# Side-chain swaps in a minibinder against a PNKP phosphatase domain protein

The target is a polynucleotide kinase PNKP phosphatase domain-containing protein from Alphaproteobacteria.

Target sequence: MNEELYSQMRKKMFVVFDLDGTLALTAHRAHFLDRPSKEKDWRGFYAACDKDEPCHPIIRTLLALDATGAEIEIWSGRSDEVKDKTVAWLGEHGLSHITIRTRREGDHRPDTVLKTEWLDEGRKPALVFEDRASVVAMWRARGIVCCQVAPGDF

Starting minibinder, the first template: GPLTEEEIENLLADLRGEMEDVNVADPAAVQALVDAINKAKADNPDDPKVVETLDIFLEDIAFQIKRAQ

Here is the predicted structure of the unmutated complex.
Amino acid sequence: MNEELYSQMRKKMFVVFDLDGTLALTAHRAHFLDRPSKEKDWRGFYAACDKDEPCHPIIRTLLALDATGAEIEIWSGRSDEVKDKTVAWLGEHGLSHITIRTRREGDHRPDTVLKTEWLDEGRKPALVFEDRASVVAMWRARGIVCCQVAPGDF
Amino acid sequence: GPLTEEEIENLLADLRGEMEDVNVADPAAVQALVDAINKAKADNPDDPKVVETLDIFLEDIAFQIKRAQ
């Protein structure tokens, strides 16, 4: 039996989860943005991320996949200006061991562009969990199985 | 007067959010967003961060429309 074939058969399934709206619920910070454009408080919106409620069904799904030996990463459009709060939140909810990618502060490119760049840099996920329709469409256009976990589209 | 750095950051973040949430099957919503982006470019013609980022937004909108077809 070919050693390379055996190695490929043992390869772990690679699964990617979004953070905001998928693992972490953000409704409590929506008020920072419910204002006319020039009065929106993006800094306050990001700074409140340590108070996000966990999305228990999706976190439990992640942990169940982790227990089966899947390789799991979090790919988030959240700014790394709140990286310390993000890391602490992950630890609070049992996710401290999961690799996370975040947006660099000041990089305003769309989530679709950021996640396409990350996809093109390396290994393709077998499965992705997302909430935002534009990002779901991006994954599906690349032939990647994507589960939309947020409220149904309109 | 010229926008402050914070005002530029907020402008770009807001338009990014609108672009990421737009229903590309709704032509009126798409046109309103494109108009807002083009106005922001016209208001900031000498700011390369604004112009380059907003051009990327327009390209992404076009990509999302094509994929929805």

Every structure and effect on binding here comes from a prediction model, so treat each as a plausible guess rather than a measurement.

## E20L

Can leucine stand in for the binder's E20? This helix 1 glutamate forms a salt bridge with the target's R132, rests on P110 and has hydrogen bonds to D111 and S134.

The design ranks lower, and the template stays. No reliable binding pose emerges, perhaps because a purely hydrophobic side chain suits this polar patch poorly.

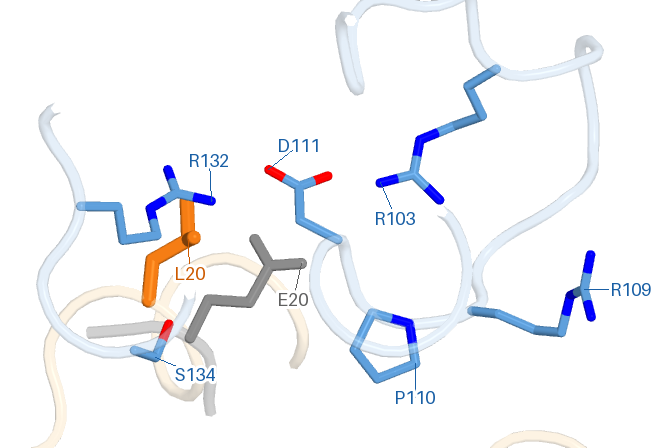
E20L laid onto the template's pose, with the old side chain in gray, the new one in orange and target residues, including P110, D111 and R132, in blue. Each close-up shows one of several predicted models, with close polar atoms joined by dashes; only those that persist from model to model count as bonds in the text.

## E6F

The binder's E6, early in helix 1, only grazes the target's R43. What does phenylalanine do here?

The ranking hardly moves, so the swap is left behind. F6 lies against R43, while the binder's E9 loses its hydrogen bond to the target's H108. The gain and loss may cancel.

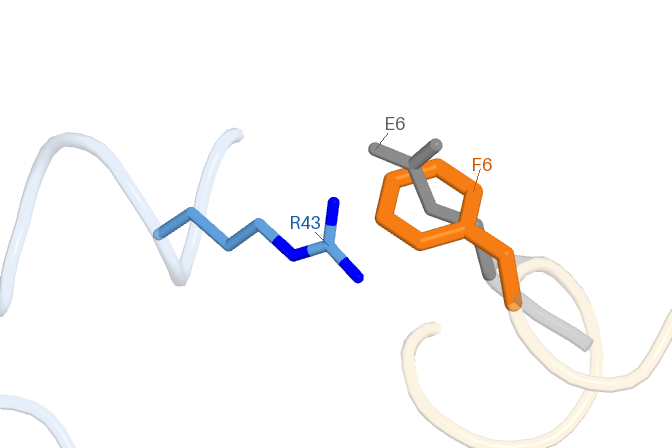
E6F beside the target's R43.

## A13E

In the middle of helix 1, the binder's small A13 touches the target's W42. How does a longer, charged glutamate fare?

It ranks higher, and this design becomes the template. E13 keeps the W42 contact and reaches the target's Y46 and H108, packing against and hydrogen-bonding to both. Glutamate probably helps by engaging polar ring atoms that alanine's methyl group cannot.

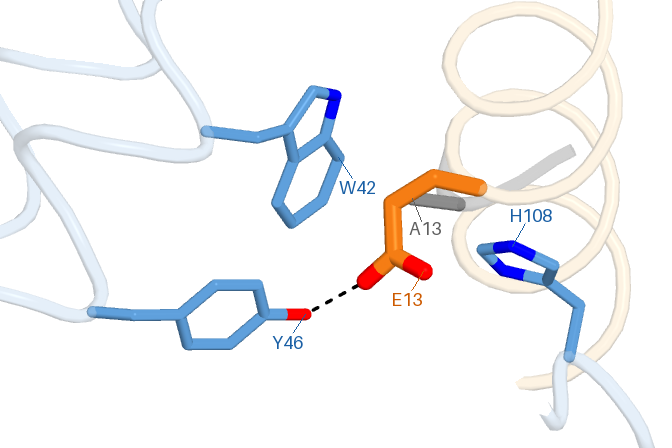
A13E with the target's W42, Y46 and H108.

## Q64K

What if the binder's Q64, which brushes the target's S134 from helix 3, becomes lysine?

This design ranks lower and is dropped. K64 sits more fully against S134, but the binder's R16 loses contact with the target's P110, and its F57 with the target's R109. Those losses may outweigh the local gain.

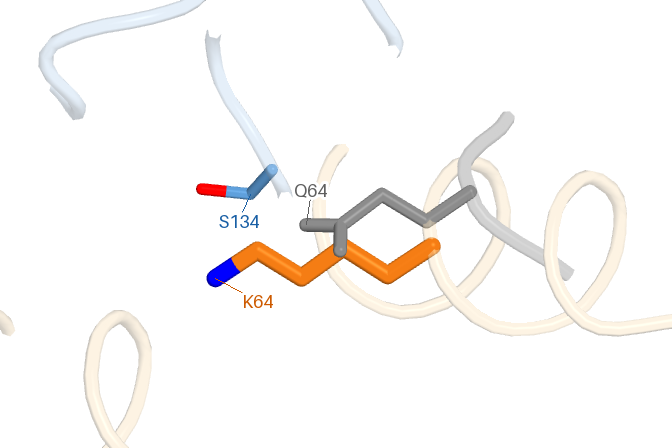
Q64K next to the target's S134.

## R16D

The binder's R16 extends from helix 1 across the target's R103, H108 and P110 and hydrogen-bonds to Y46. With R103 also positive, what happens when aspartate reverses the binder's charge?

The result ranks far lower, and R16 stays. The model cannot place this binder with confidence. Aspartate is probably too short to replace arginine's contacts, whatever its attraction to R103.

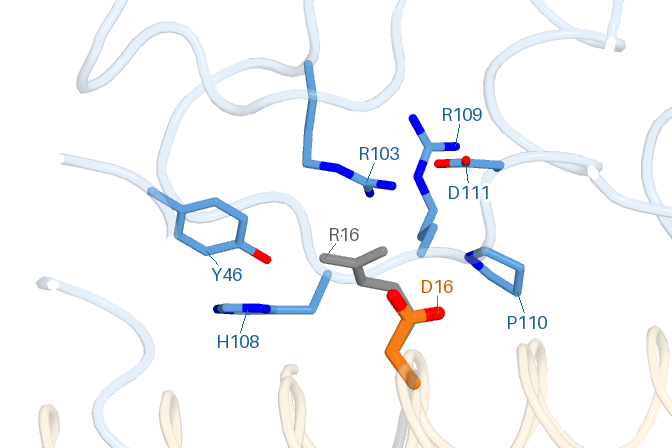
R16D laid onto the template's pose, near the target's Y46, R103, H108 and P110.

## L12T

On helix 1, the binder's L12 leans on the target's H108. Can the smaller, more polar threonine do that job?

L12T ranks far lower and is discarded. With no dependable pose to inspect, one likely explanation is that threonine offers the histidine ring too little hydrophobic surface.

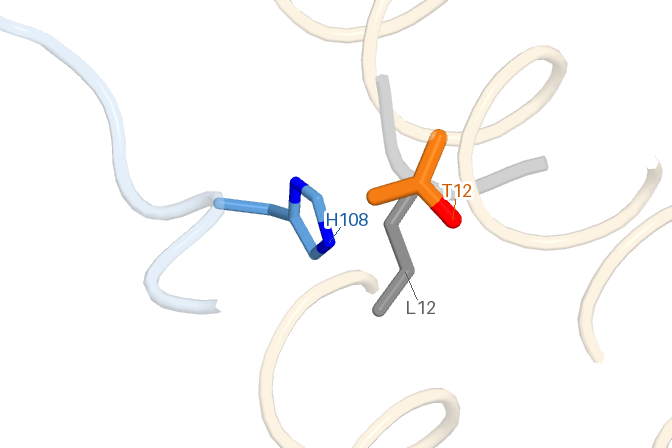
L12T beside the target's H108.

## R16Y

Tyrosine can both pack and hydrogen-bond. Can it take over from the binder's R16 against the target's Y46, R103, H108 and P110?

The design ranks far lower, leaving the template unchanged. Its placement on the target is uncertain. A rigid, neutral ring may be unable to follow the path of arginine's flexible chain.

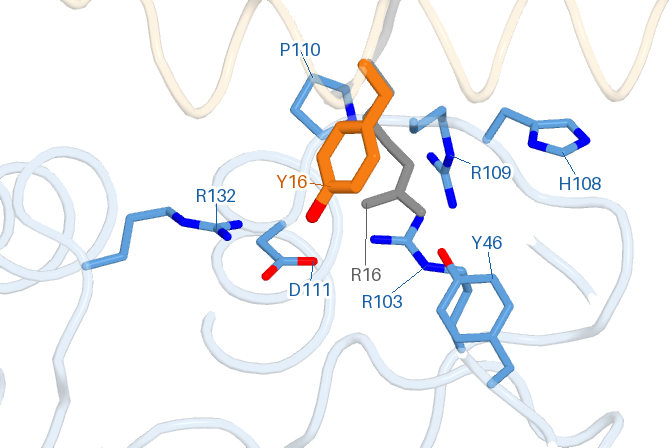
R16Y overlaid on the template's pose, with the target's Y46, R103, H108 and P110.

## D60H

From helix 3, the binder's D60 touches the target's P110 and hydrogen-bonds to T112. How does histidine compare?

It ranks lower, so aspartate remains. H60 keeps both interactions and adds packing against T112, so the contacts do not explain the drop.

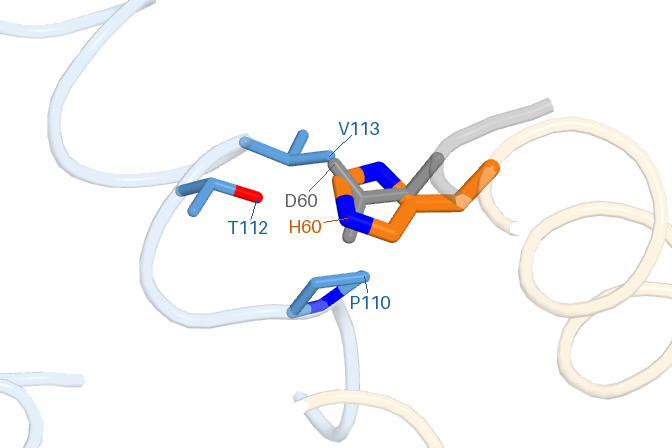
D60H with the target's P110, T112 and V113.

## L12A

Alanine is nonpolar and favors helices. Is that enough where the binder's L12 meets the target's H108?

This design ranks far lower and is set aside. It finds no convincing pose, which suggests that leucine's bulk matters, whether for covering H108 or for supporting the binder's own fold.

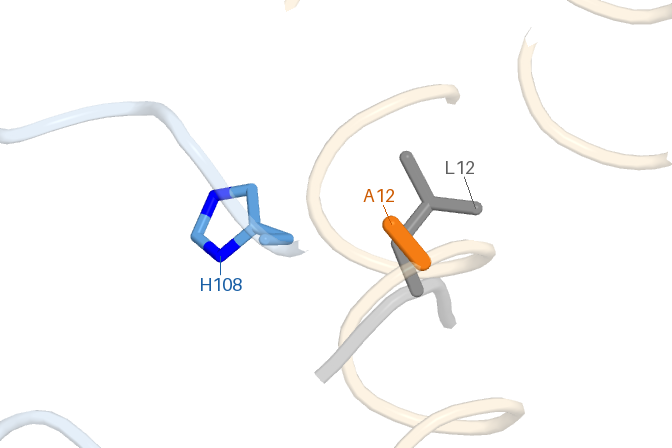
L12A near the target's H108.

## L12S

What about serine, which puts a small hydroxyl group where the binder's L12 rests on the target's H108?

Serine also ranks far lower, and the template keeps leucine. The pose is again unresolved. Threonine, alanine and serine are all shorter than leucine, so lost hydrophobic reach is a plausible common cause.

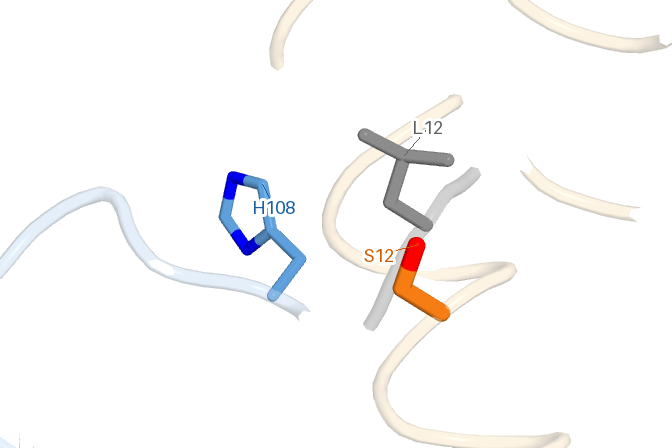
L12S alongside the target's H108.

## E13T

The binder's E13 contacts the target's W42 and hydrogen-bonds to Y46 and H108. What changes with threonine?

The design ranks about level, and E13 is retained. T13 touches only Y46, and the binder's D14 and R16 lose hydrogen bonds to the target. However, the binder's E18 gains a salt bridge to the target's K40, while binder residues D21 and F63 meet the target's W42 and A137, respectively. These distant gains may compensate.

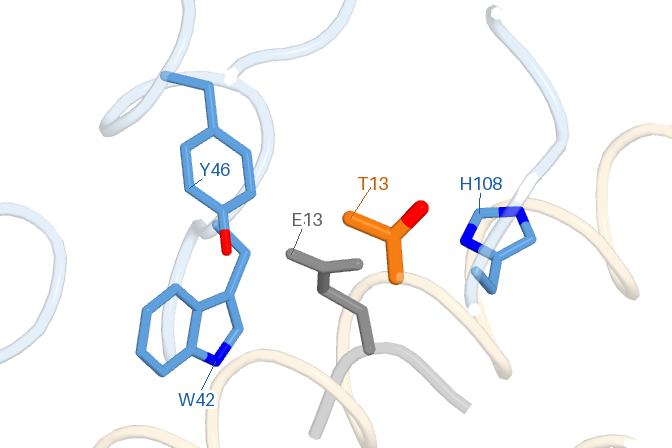
E13T among the target's W42, Y46 and H108.

## M19V

The binder's M19, on helix 1, lies against the target's P110. What comes of swapping it for a short, branched valine?

The design ranks far higher and becomes the template, carrying A13E/M19V. V19 only skims P110. The binder's R16 gains contact with the target's R109, while its F57 loses contact with the target's H108 and R109. Removing bulk may let the helix settle better against this loop, though the contacts alone do not account for so large a gain.

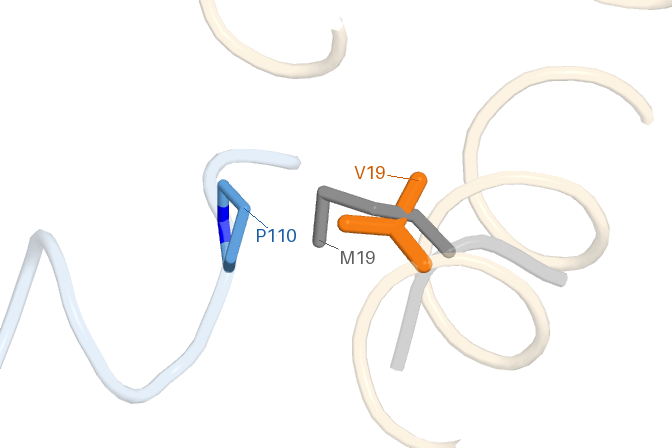
M19V beside the target's P110.

## R16W

In this template, the binder's R16 spans the target's R103, H108, R109 and P110, hydrogen-bonds to Y46 and forms a salt bridge with D111. Can tryptophan's broad ring substitute?

It ranks lower and is not kept. The binder adopts a different pose, in which W16 contacts only P110. Taken with aspartate and tyrosine, this suggests that the site prefers arginine's combination of reach, flexibility and positive charge.

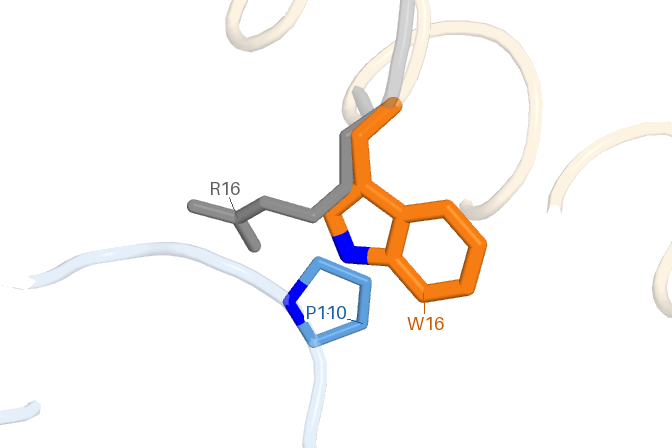
R16W near the target's P110, with the old binder laid onto the new pose.

## D60A

What happens when the binder's D60, which contacts the target's P110 and T112, is trimmed to alanine?

The trimmed design ranks far lower, so D60 stays. The T112 hydrogen bond disappears, A60 scarcely reaches P110, and the binder's R67 loses the target's M138. The hydrogen bond probably matters, but histidine keeps it and still ranks lower, so aspartate's size or charge may count too.

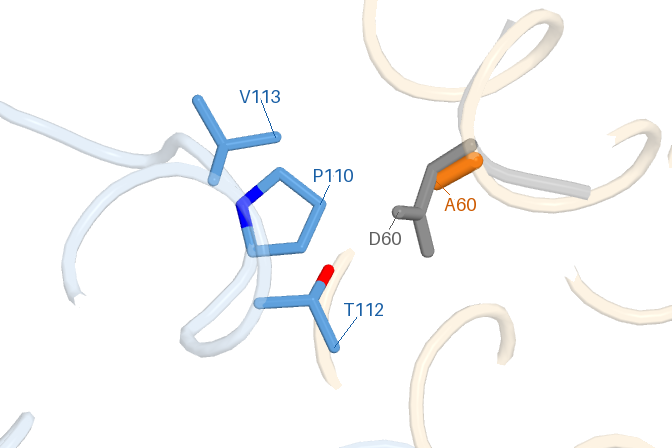
D60A facing the target's P110, T112 and V113.

## F57V

The binder's F57 on helix 3 sits against the target's P110. Will valine, a smaller hydrophobic residue, serve?

F57V ranks far lower and is abandoned. The prediction yields no trustworthy pose. Aromatic rings often pack well on proline, and valine may leave a gap there or between the binder's helices.

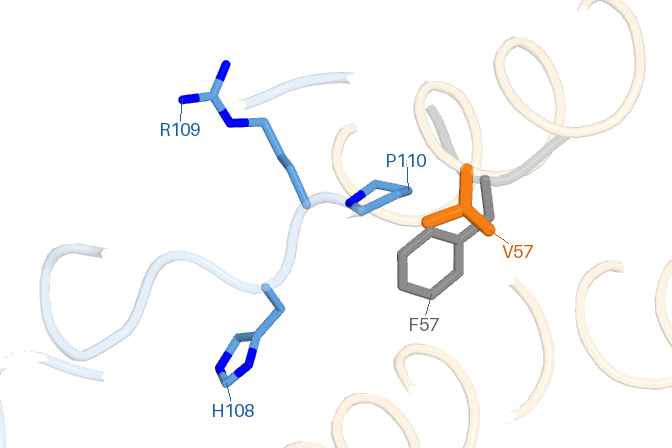
F57V laid onto the template's pose, by the target's H108, R109 and P110.

## E20Q

The binder's E20 pairs with the target's positive R132 but also lies near its negative D111. What does glutamine, similar in shape but neutral, do?

The rank is essentially unchanged, as is the template. Q20 loses the salt bridge but preserves the packing and hydrogen bonds, and the binder's F57 regains the target's H108. Less repulsion from D111 may offset the lost attraction to R132.

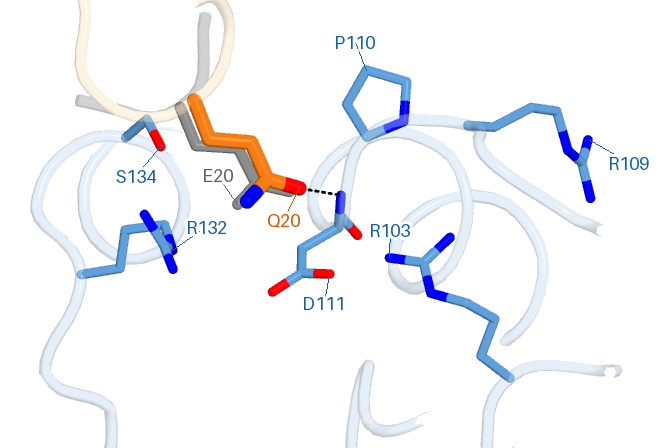
E20Q with the target's P110, D111, R132 and S134.

## E9F

The binder's E9 on helix 1 touches the target's H108 and hydrogen-bonds to it. How does phenylalanine fare in its place?

This design ranks higher and takes over as the template, adding E9F to A13E/M19V. F9 gives up the hydrogen bond but nestles against the target's W42, R43, Y46 and H108. Broad contact with this largely aromatic patch is probably worth more than the polar link it replaces.

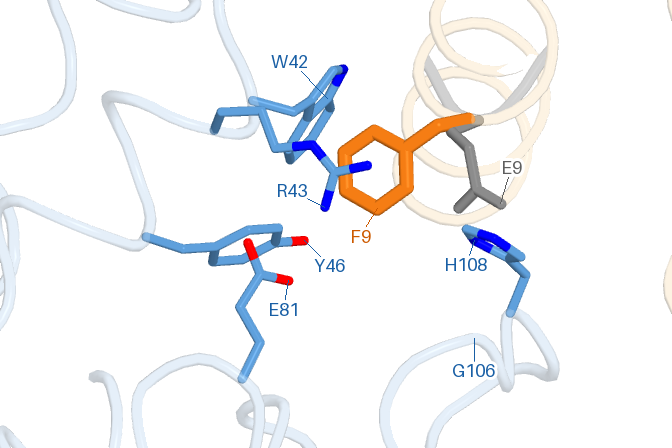
E9F among the target's W42, R43, Y46 and H108.

## F9Y

What does adding a hydroxyl do to the binder's F9, set among the target's W42, R43, Y46 and H108?

The two designs rank about the same, and F9 stays. Y9 hydrogen-bonds to the target's E81 and still meets R43 and H108, but loses W42 and Y46. This looks like an even trade of ring packing for a polar contact.

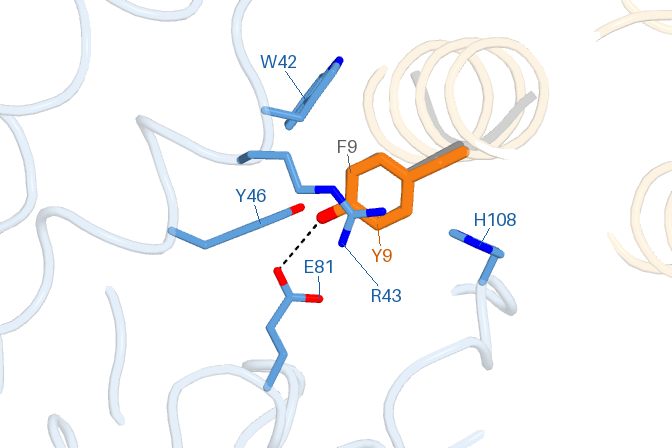
F9Y with the target's W42, R43, Y46, E81 and H108.

## E20R

The binder's E20 rests on the target's P110 and D111 and forms a salt bridge with R132. What if arginine flips its charge?

The ranking holds roughly steady, so the template keeps E20. R20 packs against R132 despite their like charges and retains the backbone hydrogen bond to the target's S134. Among other shifts, the binder's D21 picks up the target's F154. Since glutamate, glutamine and arginine all outrank or match their templates' standing while leucine falls short, polarity may matter more here than charge.

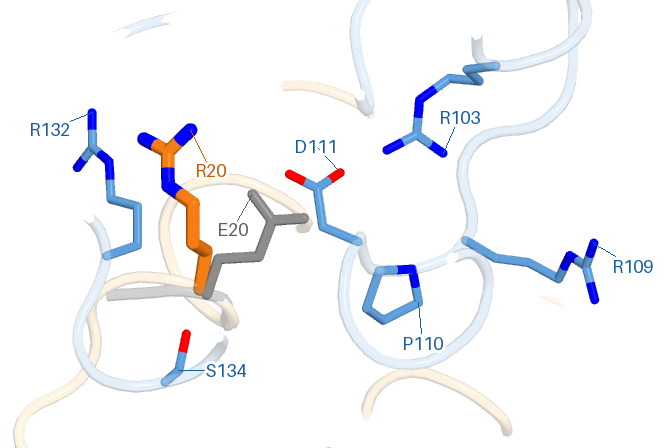
E20R near the target's P110, D111, R132 and S134.

## What the predictions favor for this target

The best design carries E9F/A13E/M19V. It ranks far higher than the start, and its interface is predicted with confidence.

Final sequence: GPLTEEEIFNLLEDLRGEVEDVNVADPAAVQALVDAINKAKADNPDDPKVVETLDIFLEDIAFQIKRAQ

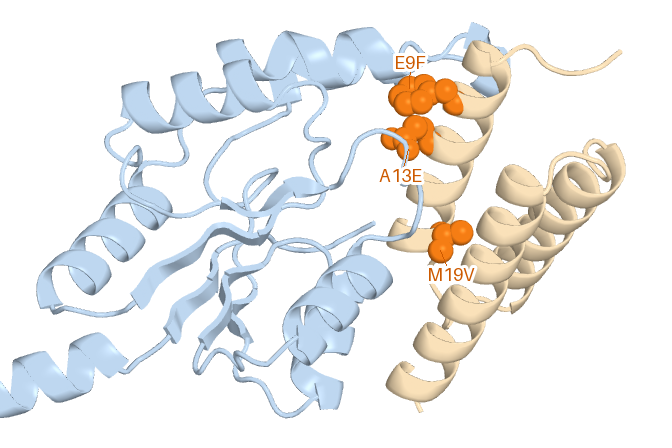
The final complex, with the target in pale blue, the binder in pale orange and the E9F/A13E/M19V side chains as orange spheres.

The predictions favor a binder that grips the target's H108 to T112 loop with helices 1 and 3 while covering the neighboring W42 and Y46. On the binder's helix 1, that means an aromatic ring at position 9, leucine's hydrophobic bulk at 12 and a long, flexible arginine at 16. Glutamate at 13 outranks alanine, although threonine does about as well. Position 19 favors compact valine over methionine, and position 20 accepts long polar side chains of either charge or none.

On helix 3, the model prefers phenylalanine at 57 against the target's P110, and aspartate at 60 hydrogen-bonded to the target's T112.

For predicted binding, the swaps to avoid are those that shrink the binder's L12 or F57, replace its R16 or D60, or put leucine at 20 or lysine at 64.